# Shaping a minibinder against a DJ-1/PfpI domain

The target is a DJ-1_PfpI domain-containing protein from Taeniidae: MSAHAGPKKVALYISSSNFVSAGASCEVLPDVKRVLGDFAHAKKPIGLCCIAPVLAARCLPGVHVTIGKDAGTAKAIKNMGAIHENREITEVCVDENLKVVTAPAYMYGSATIADIFDNIGLLVKKVLSLTN

The starting binder has 75 residues: GKKPFNVGYNEGEPTLFRVEVSESDPEEILVLIILIAAIKGQLEYYKKKGKKYKKKIKELEKELKEAEKRLKKLQ

Structure prediction before any mutation:
């Protein structure tokens, strides 16, 4: 019987759209909620970018996240019980306790592809630095 | 707020791309996987908004092809 430890896994979630809820449900898909909860409980790092930090806001009470500086979205995140921190396209937000890293990425709609690549690069670097 | 918000699959809701990766993957591969998913999401967003974003859609499609080509070379 062979036993081996596989590579550690991280959860990286991306949402493609700006936050513009027009009366739709504010529920997180059950599979997404389960993965986020399982990772947070196991102290495994989670990375989220674009509008995806809303998922953490809904699922992880008190989490520190960023979606950049859009005031409407930041207010919604605060109403969900999370702590929003403004960040520039060159930055990320790190919640050291819950091991959640968030990046604005395409929340800055006028950012160049190079800016987006670099922002995601920083996200990945921070997520990997939180793995044991 | 007053109206429910669904971060999943619904009309008018943000499109979600789930990316799960191993920490053993090379860093650039991870970045490209995430970038490609983000570009695809931007494409879905702008395609729903109509033809006035045709130039933006073309730009994103070009960037998507370049990112996919880069990723294929690294895998």
């Amino acid at each position: 019987m062979s036993a081996h430890a596989g590579p550690k896994k991280v959860a990286l979630y991306i949402s493609s759209s700006n936050f513009v809820s027009a009366g739709a449900s504010c529920e997180v898909l059950p599979d997404v909620k389960r993965v986020l909860g399982d990772f947070a409980h196991a102290k495994k790092p989670i990375g989220l970018c674009c509008i995806a930090p809303v998922l953490a806001a809904r699922c992880l009470p008190g989490v520190h996240v960023t979606i950049g500086k859009d005031a409407g979205t930041a207010k919604a995140i605060k109403n969900m019980g999370a702590i929003h921190e403004n960040r520039e396209i060159t930055e990320v937000c790190v919640d050291e306790n819950l091991k959640v890293v968030t990046a604005p990425a395409y929340m800055y709609g006028s950012a160049t592809i190079a800016d987006i690549f670099d922002n995601i690069g920083l996200l990945v670097k921070k997520v990997l630095s939180l793995t044991n | 707020g007053k109206k429910p918000f669904n971060v999943g699959y619904n009309e008018g809701e943000p499109t979600l791309f789930r990316v799960e990766v191993s920490e053993s993957d090379p860093e650039e591969i991870l970045v490209l996987i995430i970038l490609i998913a983000a570009i695809k999401g931007q494409l879905e967003y702008y395609k729903k908004k109509g033809k006035k974003y045709k130039k933006k859609i073309k730009e994103l499609e070009k960037e998507l092809k370049e990112a996919e080509k880069r990723l294929k070379k690294l895998q």

The site combines a target strand around L12 and I14, loops carrying S17 and Y106, and a largely nonpolar helical face from I113 to L128. The binder lays a strand alongside the target's strand and rests its first helix against that face.

All structures and outcomes here are computational predictions, not measurements. Each step modifies the best design so far, called the parent. Residues belong to the binder unless identified as the target's.

## Step 1: L16F, Q42Y

With L16F in the strand and Q42Y in the first helix, the design is expected to be a weaker binder. L16 packs against target I14 and L55, whereas F16 finds no lasting partner. Y42 keeps the contact with target Y106 and adds C50, but the binder shifts, and L35 and I39 lose target I116 and I113, respectively. The larger rings may disturb the fit. The parent stays.

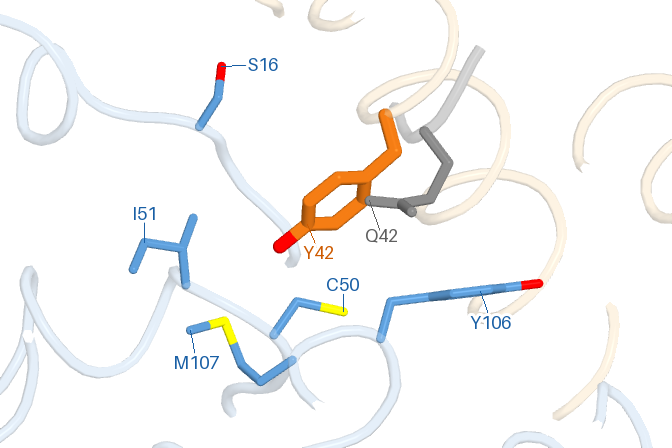
Q42Y near target C50 and Y106, with the old side chain gray, the new one orange and target residues blue. Here and below, any dashes link polar atoms that lie close in one sampled model; some don't hold up in repeat predictions, and the text doesn't count them.

## Step 2: P4Y, L35T, Q42E

Combining P4Y, L35T and Q42E is predicted to weaken binding greatly, and the variant is dropped. It has no reliable docking position. In the parent, loop residue P4 makes no stable contact, while helical L35 covers target I113, I116 and I120, and Q42 meets target Y106. Placing a small polar threonine and a charge against these surfaces is a plausible cause.

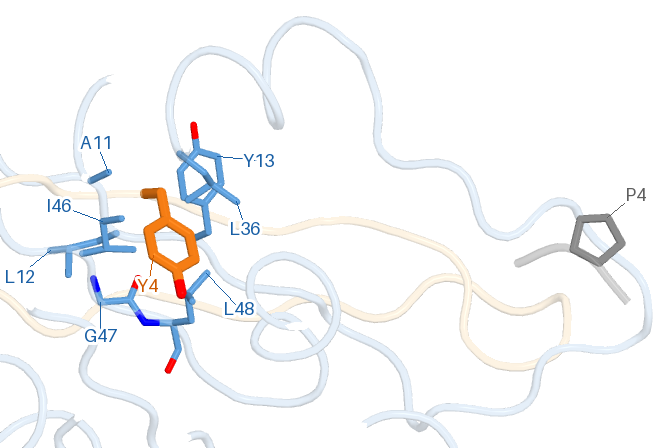
P4Y, with the variant laid onto the parent's pose, near target L12, Y13 and L36.

## Step 3: P4D, E13D, E23R

The loop replacements P4D, E13D and E23R leave the ranking about level. Positions 4 and 13 have no lasting target contact before or after. R23, unlike E23, hydrogen-bonds to target T131 and the backbone of target L128 in a shifted pose. Such peripheral bonds may gain little over bonds to water. The parent is kept.

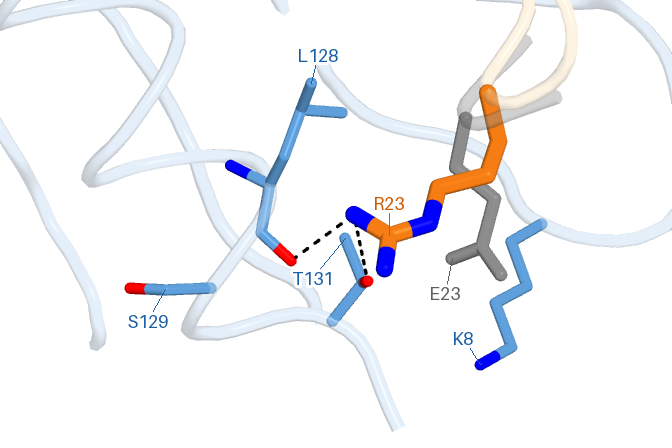
E23R beside target K8, L128 and T131.

## Step 4: Y9F, I39R

The pair Y9F and I39R underperforms badly in silico and is discarded. No dependable complex emerges. Loop residue Y9 has no regular target partner in the parent, but helical I39 packs against target Y106 and I113. Arginine would bring a charge into this nonpolar contact, making it the likelier culprit, although neither replacement is tested alone.

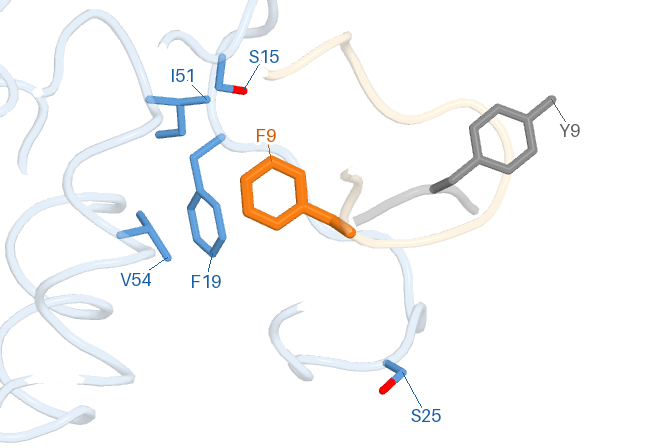
Y9F, with the variant superimposed on the parent's pose, near target F19, I51 and V54.

## Step 5: S22E, L30V, E63D

The design carrying S22E, L30V and E63D ranks higher and becomes the parent. In the loop after the strand, E22 packs against target P7, which serine only grazes. In the first helix, V30 keeps target V124 but gives up L128. In the second, D63 retains glutamate's contact with target I113. The pose shifts, so the shorter helical side chains may allow better seating, but the three effects cannot be separated.

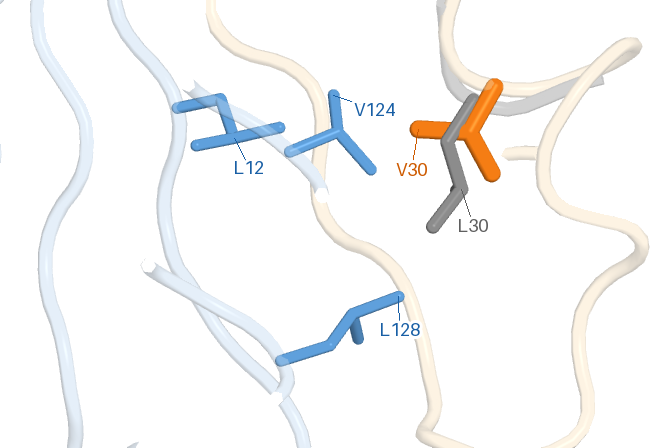
L30V with target L12, V124 and L128.

## Step 6: V19S, E44K, D63E

Together, V19S, E44K and D63E are predicted to weaken binding. V19 pairs its backbone with target L12, whereas S19 only brushes the strand, and nearby V21 loses its pairing with target V10. Serine's lower strand propensity could explain this. Helical K44 also lacks the hydrogen bond from E44 to target S16, while position 63 still meets target I113. The parent remains, despite a new salt bridge from E22 to target K8.

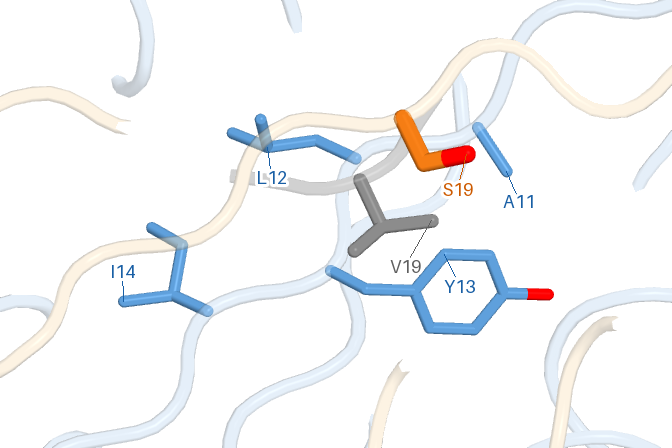
V19S along target A11, L12, Y13 and I14.

## Step 7: I39W, G41Y

Introducing I39W and G41Y into the first helix makes the design rank far lower, with no trustworthy pose. In the parent, I39 fits against target Y106 and I113, and G41 lies just within reach of target S16. Two large rings probably crowd this face of the helix. Neither is carried forward.

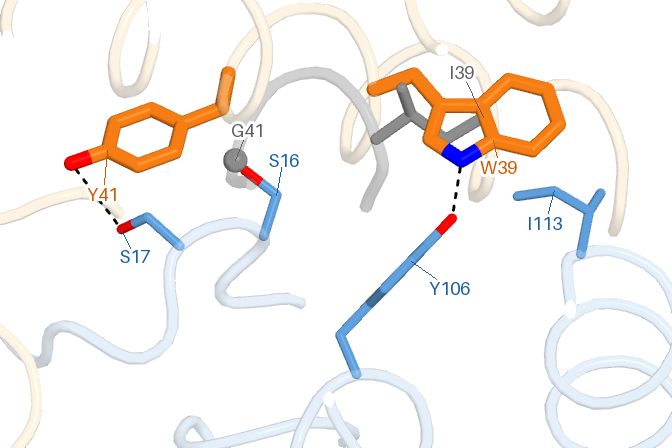
I39W and G41Y with target S16, S17, Y106 and I113.

## Step 8: K2R, R18W, A38V

Predicted binding is essentially unchanged by K2R, R18W and A38V. Loop position 2 remains unengaged. On the strand, W18 exchanges arginine's contact with target Y13 for L12, I14 and V32. Helical V38 adds target C50 and I120 to Y106. However, the binder moves, and V31, L32 and I39 each lose a contact, so gains and losses may cancel. The parent stands.

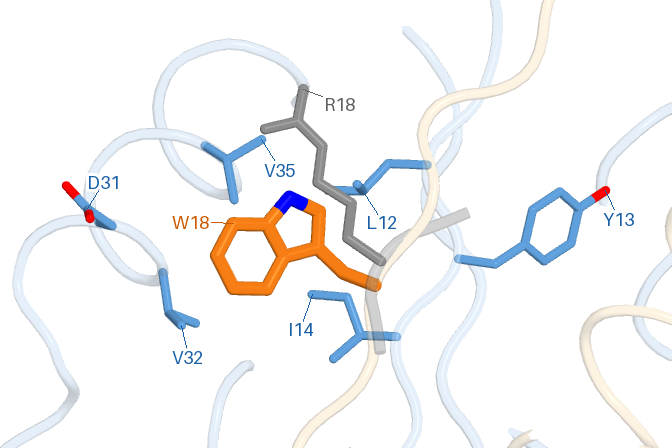
R18W among target L12, Y13, I14 and V32.

## Step 9: K2R, L16V, E23H

The set K2R, L16V and E23H performs much like the parent in silico and is not adopted. R2 again finds no partner. On the strand, V16 keeps target L55 but loses S15. H23 moves the loop's backbone pairing from target K8 to K9, and packs against target L128 and T131 without glutamate's hydrogen bond to T131. These look like roughly even trades.

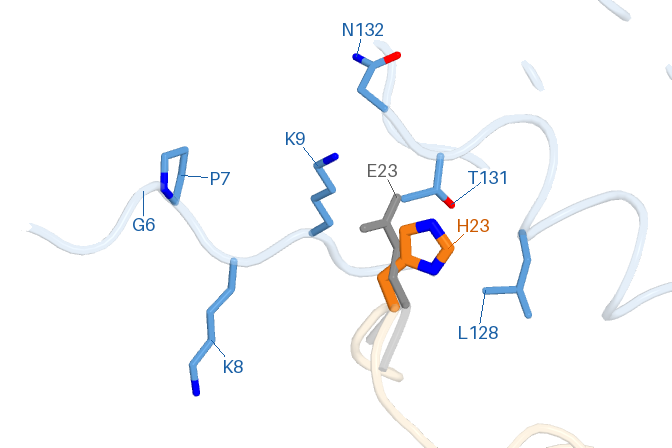
E23H near target K8, K9, L128 and T131.

## Step 10: G8F, F17V, E22N

After G8F, F17V and E22N, the ranking hardly moves, so the parent continues. Loop position 8 has no persistent contact either way. N22 gives up packing on target P7 and only skims nearby residues as the pose shifts. V17 preserves the backbone pairing with target I14, suggesting that a strand-forming residue suffices here without an aromatic ring.

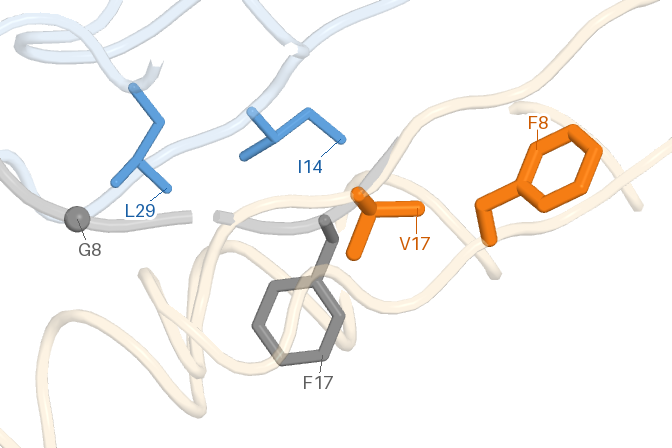
F17V and G8F with target I14 and L29.

## Step 11: V31H, Y45K

With V31H and Y45K in the first helix, the design is expected to be a stronger binder and becomes the parent. H31 loses valine's contact with target V124 but still packs on F117, I120 and G121, and now hydrogen-bonds to the backbone of target F117 and G121. A ring that both packs and bonds may suit the opening beside this glycine.

K45 only brushes target S17, whereas Y45 packs on N18. As the binder shifts, E20 reaches target F39 and E22 forms a salt bridge with target K9, while L35 leaves target I113 and I116. Either replacement could contribute.

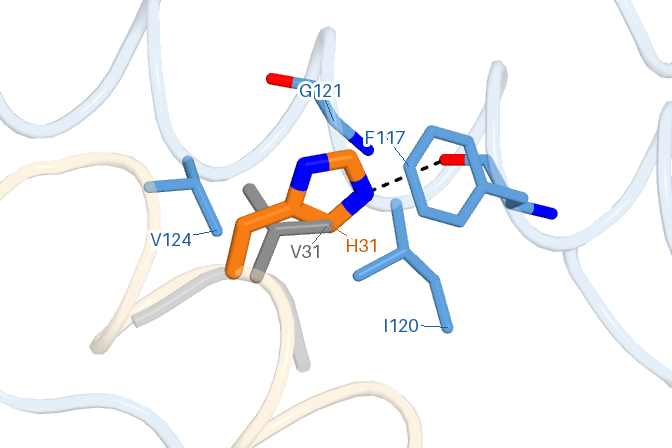
V31H against target F117, I120, G121 and V124.

## Step 12: E22S, H31V

The reversions E22S and H31V underperform in silico and are rejected. S22 loses the salt bridge to target K9, although E23 takes it up. V31 regains target V124, but its side chain cannot hydrogen-bond to the target helix. V21 also loses its pairing with target V10. Because K45 is still present, the result supports a role for H31, E22 or both.

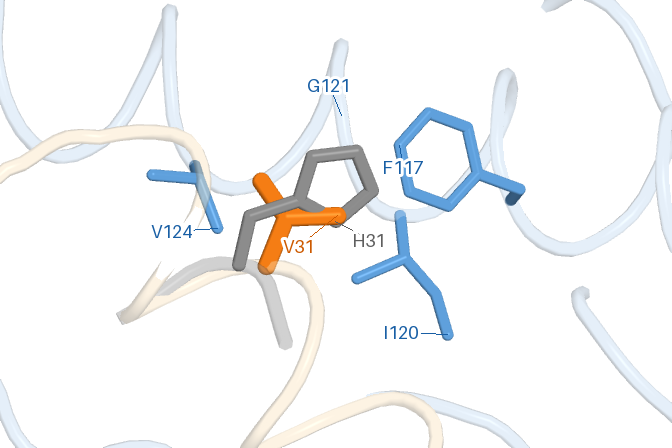
H31V against target F117, I120, G121 and V124.

## Step 13: G8N, E27I, A38F

A variant with G8N, E27I and A38F is expected to be a much weaker binder, and no convincing complex is found. In the parent, loop residue G8 skims target N18 through V20, while helical E27 packs on target K125 and L128, and A38 on Y106. Phenylalanine may overfill a space that accepts valine, and isoleucine removes a favorable charge near the target lysine. The parent is retained.

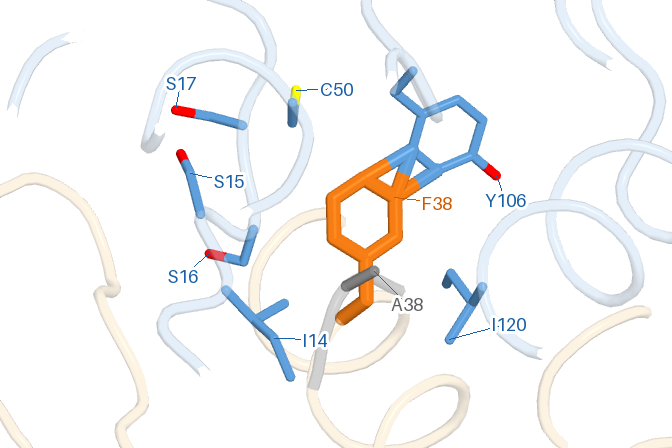
A38F amid target I14, C50, Y106 and I120.

## Step 14: K2Y, V7M

K2Y and V7M, both in the opening loop, have no clear effect on predicted binding. Position 2 stays unengaged. The longer M7 packs against target F19 and L55, where valine only grazes F19, but E27 loses target K125. Packing from a presumably flexible loop may be worth little. The parent is unchanged.

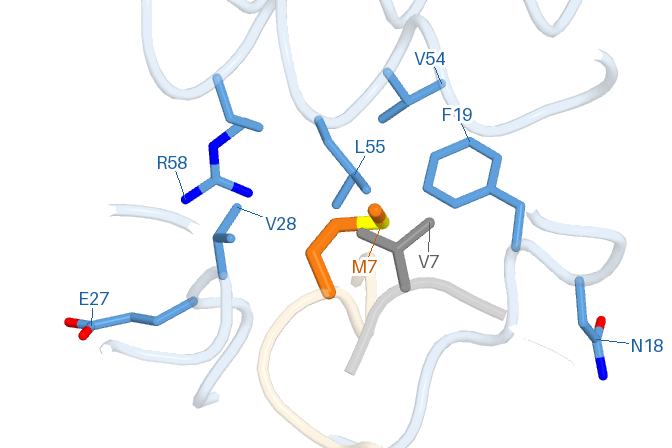
V7M near target F19, V54 and L55.

## Step 15: F17M, V30L, A37T

The combination F17M, V30L and A37T ranks lower and is set aside. M17 lacks the backbone pairing of F17 with target S15, and T15 loses its pairing with target S17. Helical L30 trades target Y13 for L128, while position 37 only brushes target S15 in either form. E22 also loses its salt bridge. Methionine may support the strand less well than phenylalanine or valine, or leucine may unsettle the helix's seating.

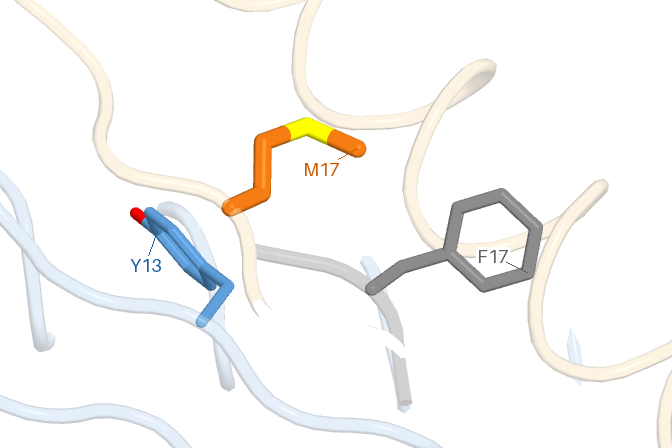
F17M beside target Y13, with the parent laid onto the new pose.

## Step 16: E23R, L32Y

With E23R and L32Y, the design ranks alongside the parent, which is kept. In the loop, R23 packs on target V10 and hydrogen-bonds to the backbone of target N132, where E23 makes only glancing contacts. Helical Y32 sits more fully on target F117 than leucine does, and E27 gains a salt bridge to target K125. The contacts do not explain why these additions bring no advantage.

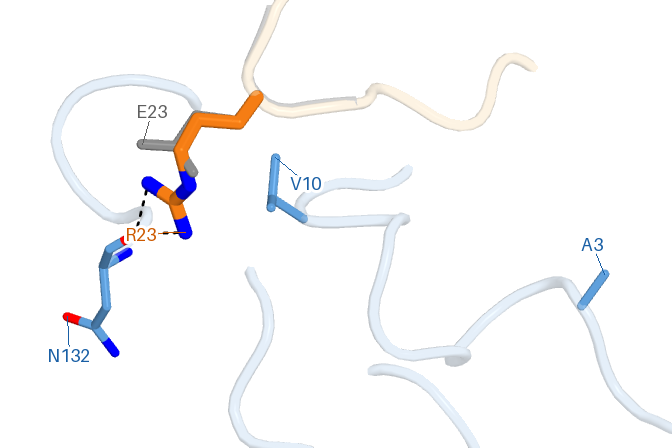
E23R with target A3, V10 and N132.

## Step 17: L16S, V19L

The strand replacements L16S and V19L are predicted to weaken binding and are not kept. L16 packs against target I14 and V32, which the small, polar serine cannot cover. Position 19 now pairs with target L12 instead of Y13, and F17 with target I14 instead of S15. The strand has slipped by one residue, perhaps because it has lost a nonpolar anchor, valine's branching, or both.

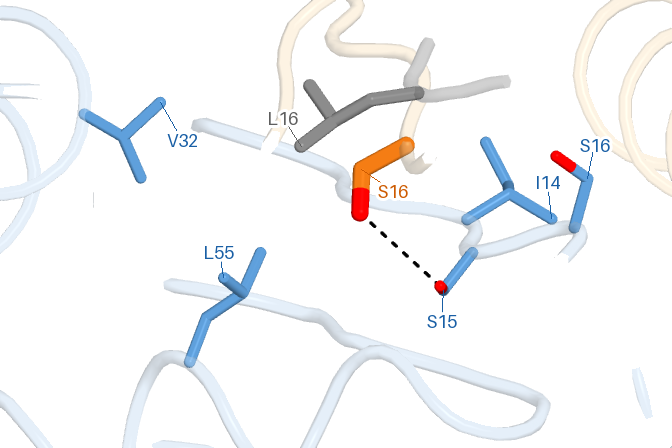
L16S near target I14, V32 and L55.

## What the target asks of a binder

The best design comes from step 11, outperforms the start in silico, and has a confidently predicted interface. It carries S22E, L30V, V31H, Y45K and E63D.

Its sequence is: GKKPFNVGYNEGEPTLFRVEVEESDPEEIVHLIILIAAIKGQLEKYKKKGKKYKKKIKELEKDLKEAEKRLKKLQ

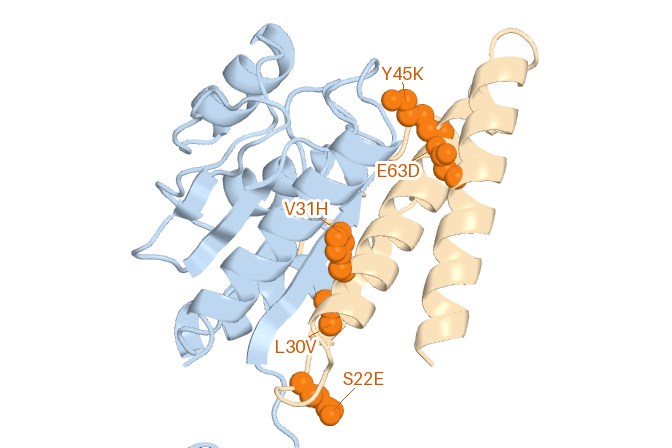
The final complex, with the target pale blue, the binder pale orange and side chains that differ from the start as orange spheres.

The predictions favor a continuous strand pairing, in which T15, F17, V19 and V21 bond to the target backbone between V10 and S17. Position 16 suits a moderate aliphatic side chain, position 17 phenylalanine or valine, and position 19 valine. R18 and E22 complement target D31 and K9, though neither charge appears indispensable in earlier parents.

In the first helix, they favor compact V30 against target Y13 and V124, and H31 packing and hydrogen-bonding beside target F117 and G121. I34 and L35 supply nonpolar cover for target I120 and F117. Around target Y106, the preferred arrangement is a small residue at 38, isoleucine at 39 and neutral Q42, with glycine at 41 next to target S17. From the second helix, L60 meets target Y106 and D63 meets target I113.

The modelled results argue against serine at 16 or 19, and against large rings or new charges at 38 through 42, although all these judgments rest on combined replacements. Extra contacts from loop positions 7 and 23 bring no predicted gain, so preserving the strand pairing and the close fit of the helix comes first.